# A helical minibinder on a sand fly secreted protein

Our target is a putative secreted protein from the sand fly Lutzomyia longipalpis, and the sequence here may be one domain of it.

Target sequence: MKCIVIVLILLCSQSLAQYTTFHYRQKVEGQHLLGYDFGTTNTTETSESHEVVLRFSTPLGTRITQIHGNVYPSWTFLEHPAVLQHEFYFLVGNKNATFMWADMYVFGFPPNP

Starting binder, 90 residues: QKDKKFSAKQAEKLEEKIKKAILEELEKDPSDEEMEEIPQIGMAVMFLINKFGFSADELKAVLKAGANNVSNKLIKELYEKFYNIVSEIQ

Backbone model:
Amino acid sequence: MKCIVIVLILLCSQSLAQYTTFHYRQKVEGQHLLGYDFGTTNTTETSESHEVVLRFSTPLGTRITQIHGNVYPSWTFLEHPAVLQHEFYFLVGNKNATFMWADMYVFGFPPNP
Amino acid sequence: QKDKKFSAKQAEKLEEKIKKAILEELEKDPSDEEMEEIPQIGMAVMFLINKFGFSADELKAVLKAGANNVSNKLIKELYEKFYNIVSEIQ
Repeated sequence: MKCIVIVLILLCSQSLAQYTTFHYRQKVEGQHLLGYDFGTTNTTETSESHEVVLRFSTPLGTRITQIHGNVYPSWTFLEHPAVLQHEFYFLVGNKNATFMWADMYVFGFPPNP
Repeated sequence: QKDKKFSAKQAEKLEEKIKKAILEELEKDPSDEEMEEIPQIGMAVMFLINKFGFSADELKAVLKAGANNVSNKLIKELYEKFYNIVSEIQ
């Protein structure tokens, strides 16, 4: 059943999205990648709620402009602070998934020197 | 050892090492297309072991094929890093 051809199709189908995205704020010209995090849940034998915590931390004075995240297969809940400071967490949960992947890119401008 | 699945502890270690490798590639100022593709390859690796129950040997074969079938230097390096990581965990 595990055919190299099938797996290569999956790897080559970069735009074939069985996942959902989330966004916070919007792209600002000249922004830099400030951070990246991901997590998975590793059990396929439970139907219980799965949670991934995505973390970000940076020195004070950082200005966050955009967050872009991807979740496979999807979330049933997504929690984050109302105000994004130099340290925060996104909690991504799914009550019905047997496996979940979530990641997040954080963009912005580092503190002025 | 073709049929040996990754343990939960091995899968956690793999995830940590894959995250580090992804971060290293993202720091190389990838294009927008590369930035989008990099995590998809990581997701595919975790999907293969957790959803499809791939063994280390099966996963290495897929990663080798991936490395041999891409011309993009950054993406090829990522496949090769993942191949080495899987080898280390076994």

Every structure and every binding effect in this talk is computed, by scoring interfaces that a model generated; nothing has been measured.

## Helix 2 and its neighbours

The first step is one mutation, Glu36→Asp, on the binder's helix 2. Predicted binding is unchanged, so the starting design remains the best design so far. Glu36 has only a marginal contact with the target's Tyr19. Asp36 keeps that faint touch and adds another to the target's Tyr105. The acid survives and only its length changes, so a small effect seems reasonable at a position that does so little.

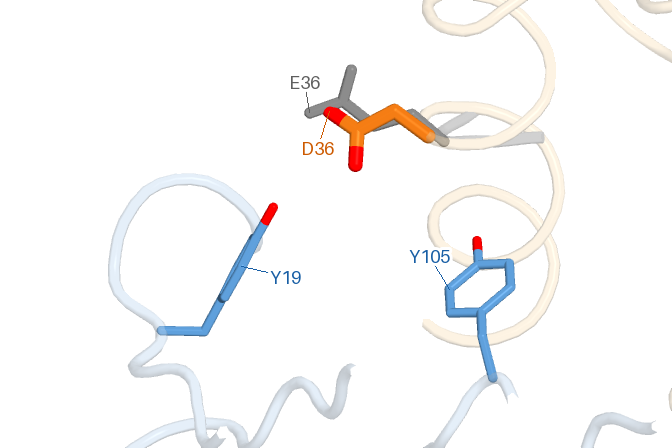
Close-up of Glu36→Asp, with the old side chain in gray, the new one in orange and the target's Tyr19 and Tyr105 in blue. Dashes in these pictures mark polar contacts in a single prediction; the text goes by what most predictions agree on, which may be fewer bonds.

Next come two mutations together: Ala11→Asn on helix 1 and Gln40→Thr on helix 2. Predicted binding is again unchanged, and neither is kept. Asn11 gains a hydrogen bond to the target's Asn42, which Ala11 could only brush against. At position 40, a slight contact with the target's Tyr19 gives way to an equally slight one with its Leu16. The new hydrogen bond may add little because polar groups like these can also bond to water.

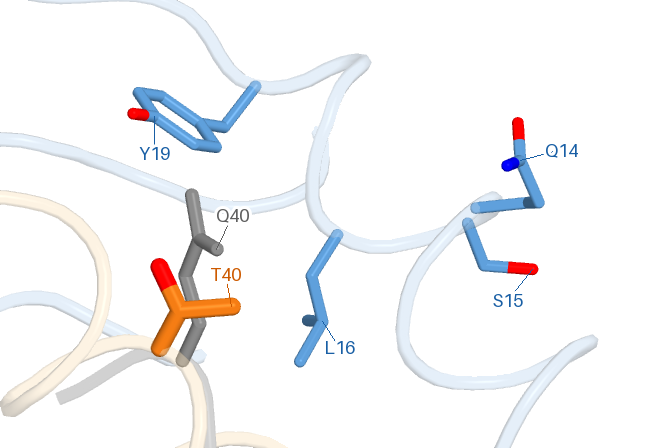
Close-up of Gln40→Thr, with the target's Gln14, Ser15, Leu16 and Tyr19.

The third step pairs Glu37→Lys on helix 2 with Glu58→Asp on helix 3. The pair leaves predicted binding unchanged, and the starting design stands. Residue 37 has no lasting contact with the target as either Glu or Lys, even though its charge flips. Glu58 forms a salt bridge with the target's Lys2, and Asp58 does not. Asp has the same charge on a shorter side chain, which may be why it loses the partner. That salt bridge seems to count for little here, though a paired test cannot settle it.

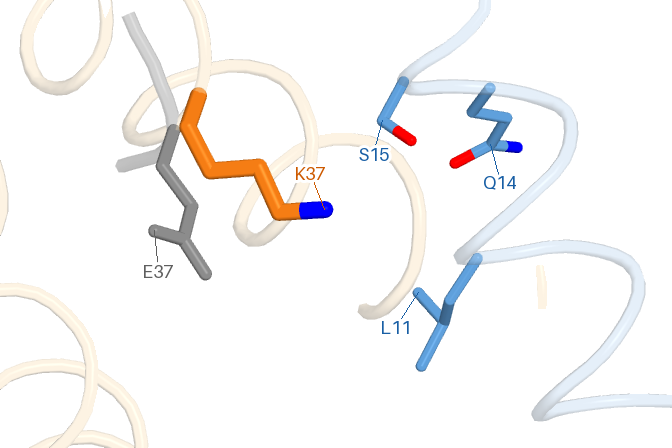
Close-up of Glu37→Lys, with the target's Leu11, Gln14 and Ser15.

## The middle of helix 2, facing Trp101 and Asp103

Now a single mutation in the middle of helix 2, Met43→Arg. It is computed to be favorable, and Arg43 is carried forward in the new best design so far. Met43 packs against two aromatic residues of the target, Tyr72 and Trp101. Arg43 still packs on Trp101, gives up Tyr72, and forms a salt bridge with the target's Asp103. Nearby, the binder's Asn50 also settles against the target's Asn42. Since this mutation is alone, the gain belongs to it. A likely reason is that a long, positively charged side chain can meet both the ring and the acid.

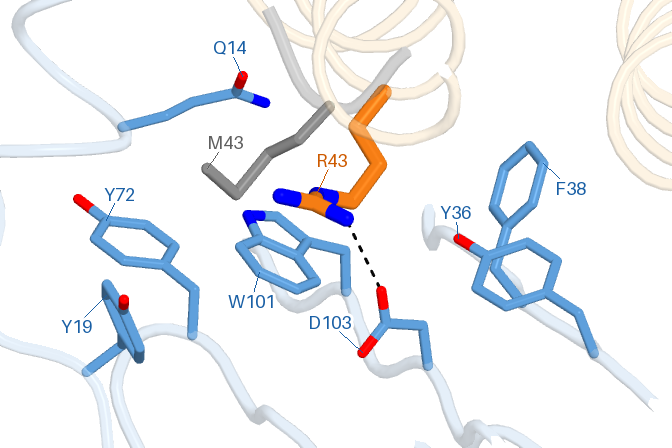
Close-up of Met43→Arg, with the target's Gln14, Tyr19, Tyr36, Phe38, Tyr72, Trp101 and Asp103.

With Arg43 in place, the next step combines Leu23→Phe on helix 1 with Lys51→Val near the end of helix 2. Together they improve predicted binding, and both are kept. Leu23 has little more than a graze with the target's Tyr36, whereas Phe23 packs along Leu33, Leu34, Gly35 and Tyr36. Lys51 lies against the target's Thr43 and Phe99; Val51 keeps only Phe99. The broader contact of Phe23 is the more visible change, and a large aromatic ring suits a greasy strand. Still, the two mutations were never separated, so the credit is shared.

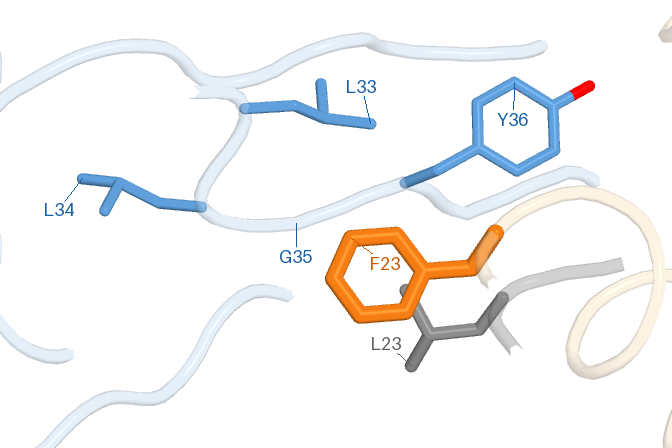
Close-up of Leu23→Phe, with the target's Leu33, Leu34, Gly35 and Tyr36.

The following step stays on helix 2 with Glu36→Gln and Asn50→Glu. This pair is computed to be unfavorable, and the best design so far keeps Glu36 and Asn50. Residue 36 has no steady contact before or after. Asn50 hydrogen-bonds to the target's Thr40, and its backbone bonds to the target's Thr43. Glu50 keeps the backbone bond and packs on the target's Phe99, but the bond to Thr40 is gone. The binder also shifts in the model, and Arg43 loses its salt bridge with Asp103. Those two lost polar contacts probably explain the drop.

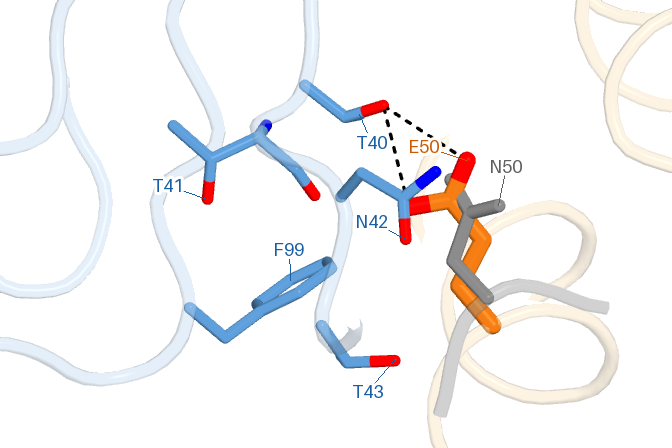
Close-up of Asn50→Glu, with the target's Thr40, Thr41, Asn42, Thr43 and Phe99.

## The patch of Leu33, Tyr36 and Tyr105

Back on helix 1, two neighbours change: Leu26→Phe and Glu27→Asp. Predicted binding is greatly reduced, and both are dropped. Leu26 packs on the target's Leu33, Tyr36 and Tyr105. Phe26 holds on to the first two but loses Tyr105, while residue 27 gives up a faint touch on Leu33. The whole pose moves as well. One reading is that Phe is too large for the space Leu26 fills, though Glu27→Asp came along with it.

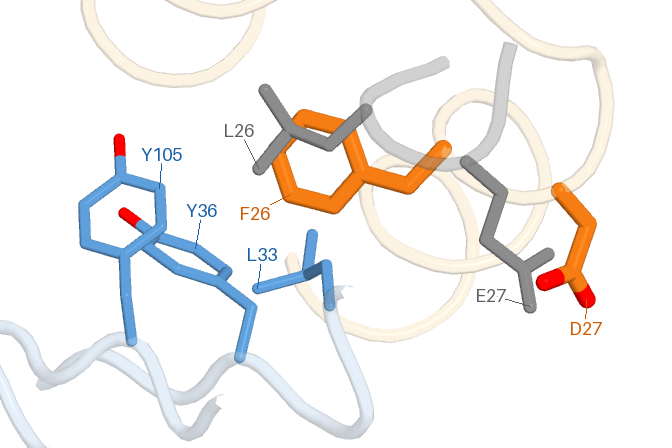
Close-up of Leu26→Phe and Glu27→Asp, with the target's Leu33, Tyr36 and Tyr105.

Then come two mutations on helix 2, Met35→Ser and Ile38→Met. Predicted binding is unchanged, and the best design so far stays as it was. That is surprising, given the contacts. Met35 packs on the target's Tyr105 and Phe107, and its backbone hydrogen-bonds to Tyr105; Ser35 retains only a light touch on Tyr105. Residue 38 has no steady contact either way. On helix 1, Glu15 also loses its packing on the target's Gly39 and its hydrogen bonds to Thr40. The contacts don't explain why so much can go at no predicted cost.

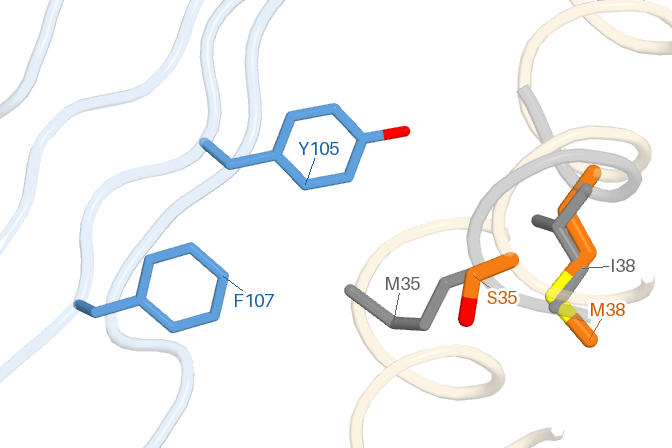
Close-up of Met35→Ser and Ile38→Met, with the target's Tyr105 and Phe107.

The next pair is Ile22→Phe on helix 1 and Pro39→Asp on helix 2. Predicted binding falls by a large margin, and neither is kept. Before the change, Ile22 packs on the target's Tyr36 and Phe38, and Pro39 packs on Tyr36. Afterwards the model cannot place the binder with any confidence, so there are no new contacts to interpret. A charged Asp in an aromatic setting is a plausible culprit, but the larger Phe22 could be at fault too.

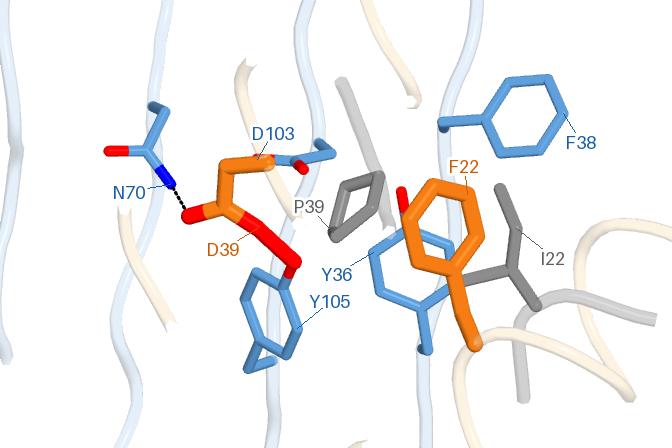
Close-up of Pro39→Asp and Ile22→Phe, with the target's Tyr36, Phe38, Asn70, Asp103 and Tyr105.

Leu26→Phe now returns with a different partner, Leu48→Ile on helix 2. The pair is computed to be unfavorable, and the best design so far is untouched. This time Phe26 keeps all three of Leu26's partners: Leu33, Tyr36 and Tyr105. Leu48, however, packs on the target's Leu10, and Ile48 has no steady contact. That loss may contribute, and a tight fit around Phe26 remains possible, since touching the same residues doesn't guarantee fitting well among them.

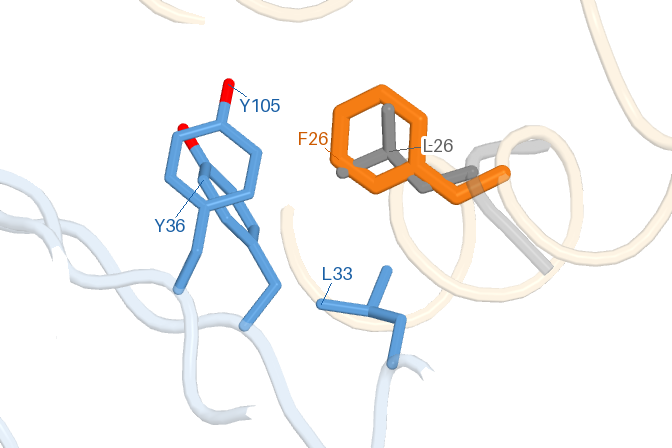
Close-up of Leu26→Phe, with the target's Leu33, Tyr36 and Tyr105.

Position 26 changes again, with Leu26→Val on helix 1 and Glu58→Lys on helix 3. Predicted binding is reduced, and both are set aside. Val26 reaches Leu33 and Tyr105 but not Tyr36. Glu58 packs on the target's Lys2, and Lys58 has no steady contact, as might be expected when two positive charges meet. The pose shifts, too. Arg43 loses its salt bridge with Asp103 and picks up Tyr72, Glu15 and Asn50 each lose a hydrogen bond to Thr40, and the binder's Ala65 gains the target's Val5.

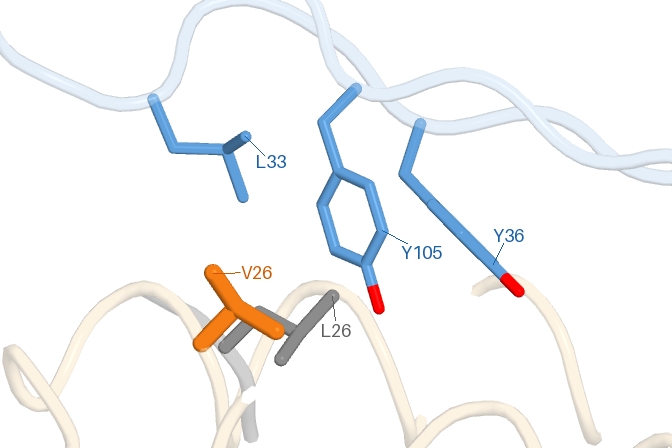
Close-up of Leu26→Val, with the target's Leu33, Tyr36 and Tyr105.

One more pair on helix 1: Ile18→Phe and Leu26→Ala. Predicted binding is improved, and both mutations join the best design so far. Phe18 packs on the target's Phe38, just as Ile18 does. Ala26 gives up Leu33 and Tyr36 and keeps only Tyr105. Glu15 again loses its contacts with Gly39 and Thr40. Elsewhere there are gains: Pro39 packs on Trp101, the side chain of Gln40 hydrogen-bonds to the backbone of the target's Gln14, and Arg43 hydrogen-bonds to Tyr19. Perhaps the small Ala26 lets the helices settle closer, but Phe18 may matter as much.

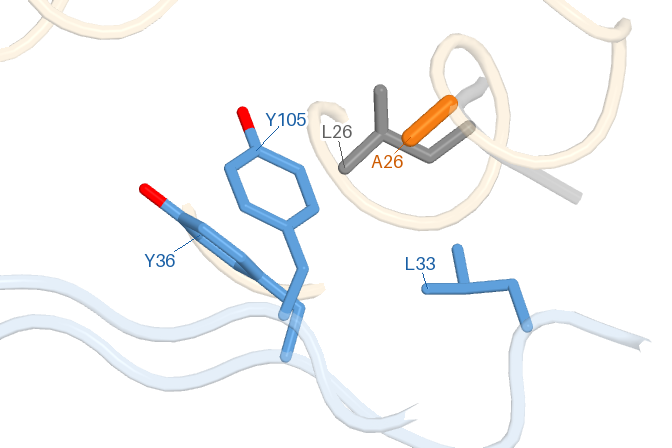
Close-up of Leu26→Ala, with the target's Leu33, Tyr36 and Tyr105.

## Around Phe38, with a return to Tyr105

On this new background, the next step brings Glu15→Gln on helix 1 and Glu36→Gln on helix 2. Predicted binding is unchanged, and both positions stay Glu. Glu15 packs on the target's Phe38. Gln15 does the same and adds a side-chain hydrogen bond to Phe38's backbone. Residue 36 again has no steady contact. Losing two negative charges seems to cost nothing, which suggests that neither charge is doing much work.

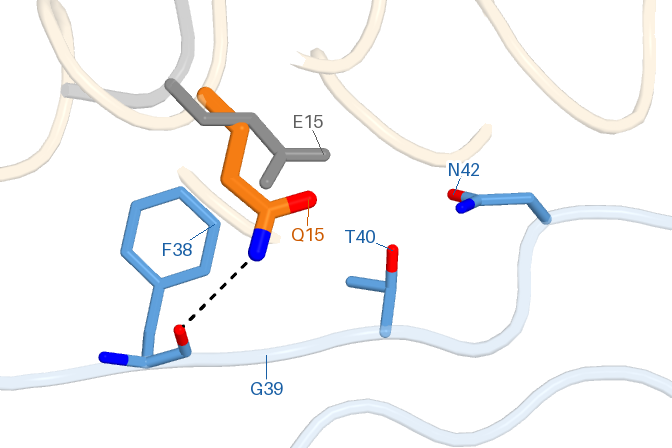
Close-up of Glu15→Gln, with the target's Phe38, Gly39, Thr40 and Asn42.

Position 15 changes once more, in Glu15→Trp, alongside Met46→Val on helix 2. This leaves predicted binding unchanged, and neither mutation is adopted. Trp15 packs on Phe38 as Glu15 does, and Val46 matches Met46 in packing on the target's Phe38, Thr40 and Trp101. The pose shifts: Phe47 gains Tyr72, while Gln40 loses its bond to Gln14 and the binder's Val62 loses the target's Val7. These gains and losses may roughly cancel.

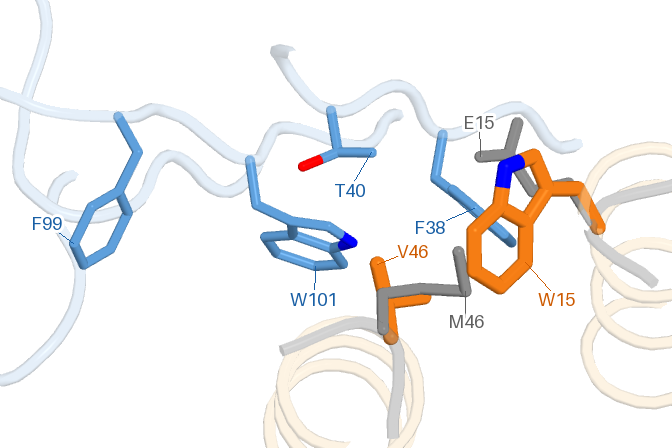
Close-up of Met46→Val and Glu15→Trp, with the target's Phe38, Thr40, Phe99 and Trp101.

The next two mutations are Glu27→Asp on helix 1 and Met35→Leu on helix 2. Predicted binding does not change, so the best design so far holds. Residue 27 only grazes Leu33, as Glu or as Asp. Leu35 packs on Tyr105 like Met35, and its backbone gains a hydrogen bond there. Meanwhile Pro39 trades Trp101 for Asp103. Met and Leu are both greasy and similar in size, which fits the flat result.

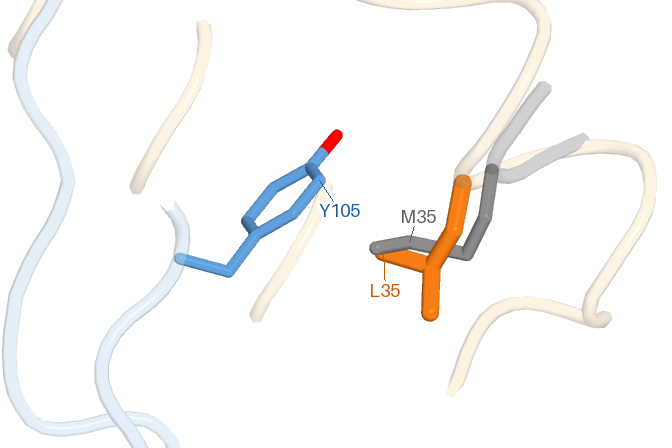
Close-up of Met35→Leu, with the target's Tyr105.

Then Glu15→Gln reappears, now with Met46→Gln. Once more predicted binding is unchanged, and Glu15 and Met46 remain. Gln15 still packs on Phe38, and Gln46 still packs on Phe38, Thr40 and Trp101. Asn50 additionally packs on Thr43. Gln is about as long as Met, so it can plausibly cover the same surface despite being polar.

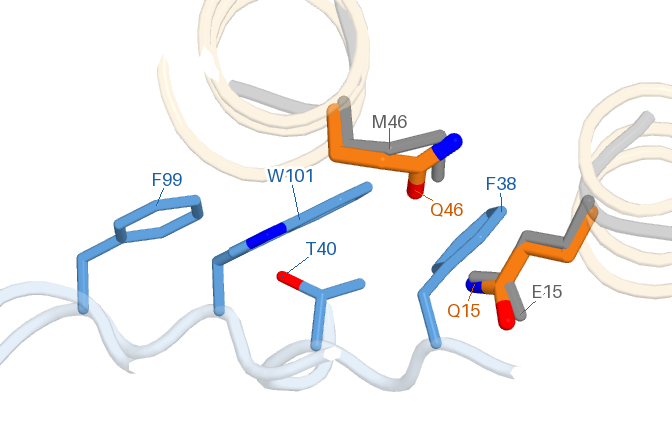
Close-up of Met46→Gln and Glu15→Gln, with the target's Phe38, Thr40, Phe99 and Trp101.

## Phe99, and the strand from Leu33 to Tyr36

Two tryptophans arrive on helix 2 in the next step, Gly42→Trp and Phe47→Trp. The pair is computed to be unfavorable, and neither is kept. Gly42 scarcely meets Trp101, whereas Trp42 packs on Tyr36 and Phe38. In the same model Phe18 and Ile22 lose Phe38, and Lys19 swaps Asp37 for Tyr36 in its packing. Trp47 loses the hold that Phe47 has on Phe99. New contacts form from the binder's Asp29 to the target's Lys27 and from Asp32 to His68, but they don't make up for it. The bulk of Trp42 probably displaces side chains that already fit.

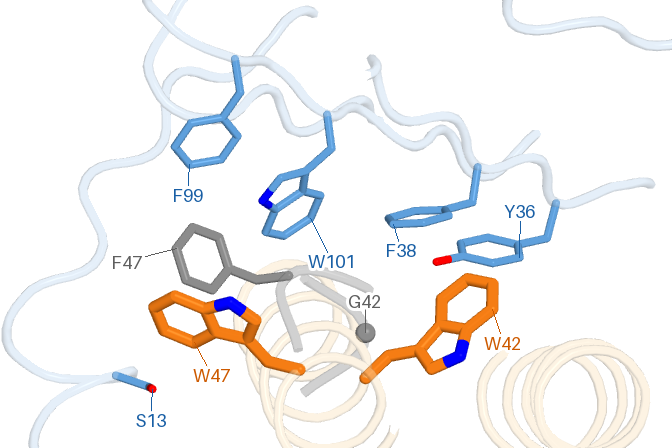
Close-up of Gly42→Trp and Phe47→Trp, with the target's Ser13, Tyr36, Phe38, Phe99 and Trp101.

Here the step is Phe23→Glu on helix 1 with Phe54→Leu in the loop after helix 2. Predicted binding is greatly reduced, and both are rejected. Phe23 packs on Leu33, Leu34, Gly35 and Tyr36; Glu23 keeps only Leu33 and Tyr36. Residue 54 loses just a faint touch on Lys2. The pose shifts, costing Gln40 its bond to Gln14 and Arg43 its bond to Tyr19, although Ala26 and Met35 gain contacts. A negative charge is a poor match for this greasy strand, which likely accounts for much of the fall.

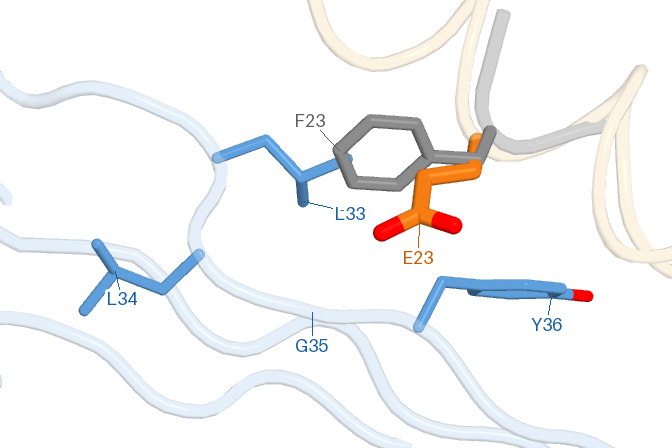
Close-up of Phe23→Glu, with the target's Leu33, Leu34, Gly35 and Tyr36.

## What this target wants from a binder

That was the last step. The overall best design is the one carrying Ile18→Phe, Leu23→Phe, Leu26→Ala, Met43→Arg and Lys51→Val, and its predicted binding is far better than the starting design's.

Best design: QKDKKFSAKQAEKLEEKFKKAIFEEAEKDPSDEEMEEIPQIGRAVMFLINVFGFSADELKAVLKAGANNVSNKLIKELYEKFYNIVSEIQ

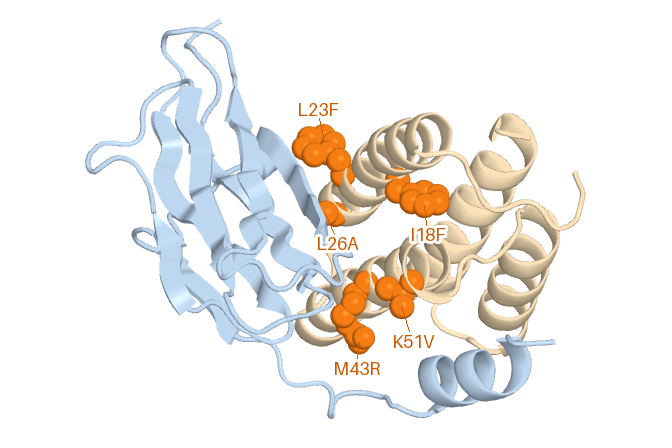
The whole final complex, with the target in pale blue, the binder in pale orange and the side chains that differ from the start as orange spheres.

The predictions favor a binder whose helix 1 lays greasy side chains along the target's strand from Leu33 to Phe38. Position 23 looks best as a large aromatic: Phe came in with a gain, and Glu with a heavy loss, each time in a pair. Position 22 does well as Ile, and position 18 accepts Phe. Position 26 seems to want something small, since Ala arrived with a gain while Phe and Val came with losses, though always with a partner.

On helix 2, Arg43 is the clearest lesson, because it was tested alone. It suits a spot ringed by Tyr19, Tyr72, Phe99 and Trp101, with Asp103 close by. Asn50 is worth keeping: Glu there came with a loss, and its partner, Gln36, was harmless in another pair. Pro39 and Phe47 also look worth keeping, on less certain evidence. Positions 15, 35 and 46 tolerate quite different side chains, so they are places to tune other properties.

What to avoid, by these predictions, is negative charge against the greasy strand and extra bulk where the helices already fit closely, as at positions 26 and 42. And a new contact is no promise of a gain: several appeared here while predicted binding stayed put or fell.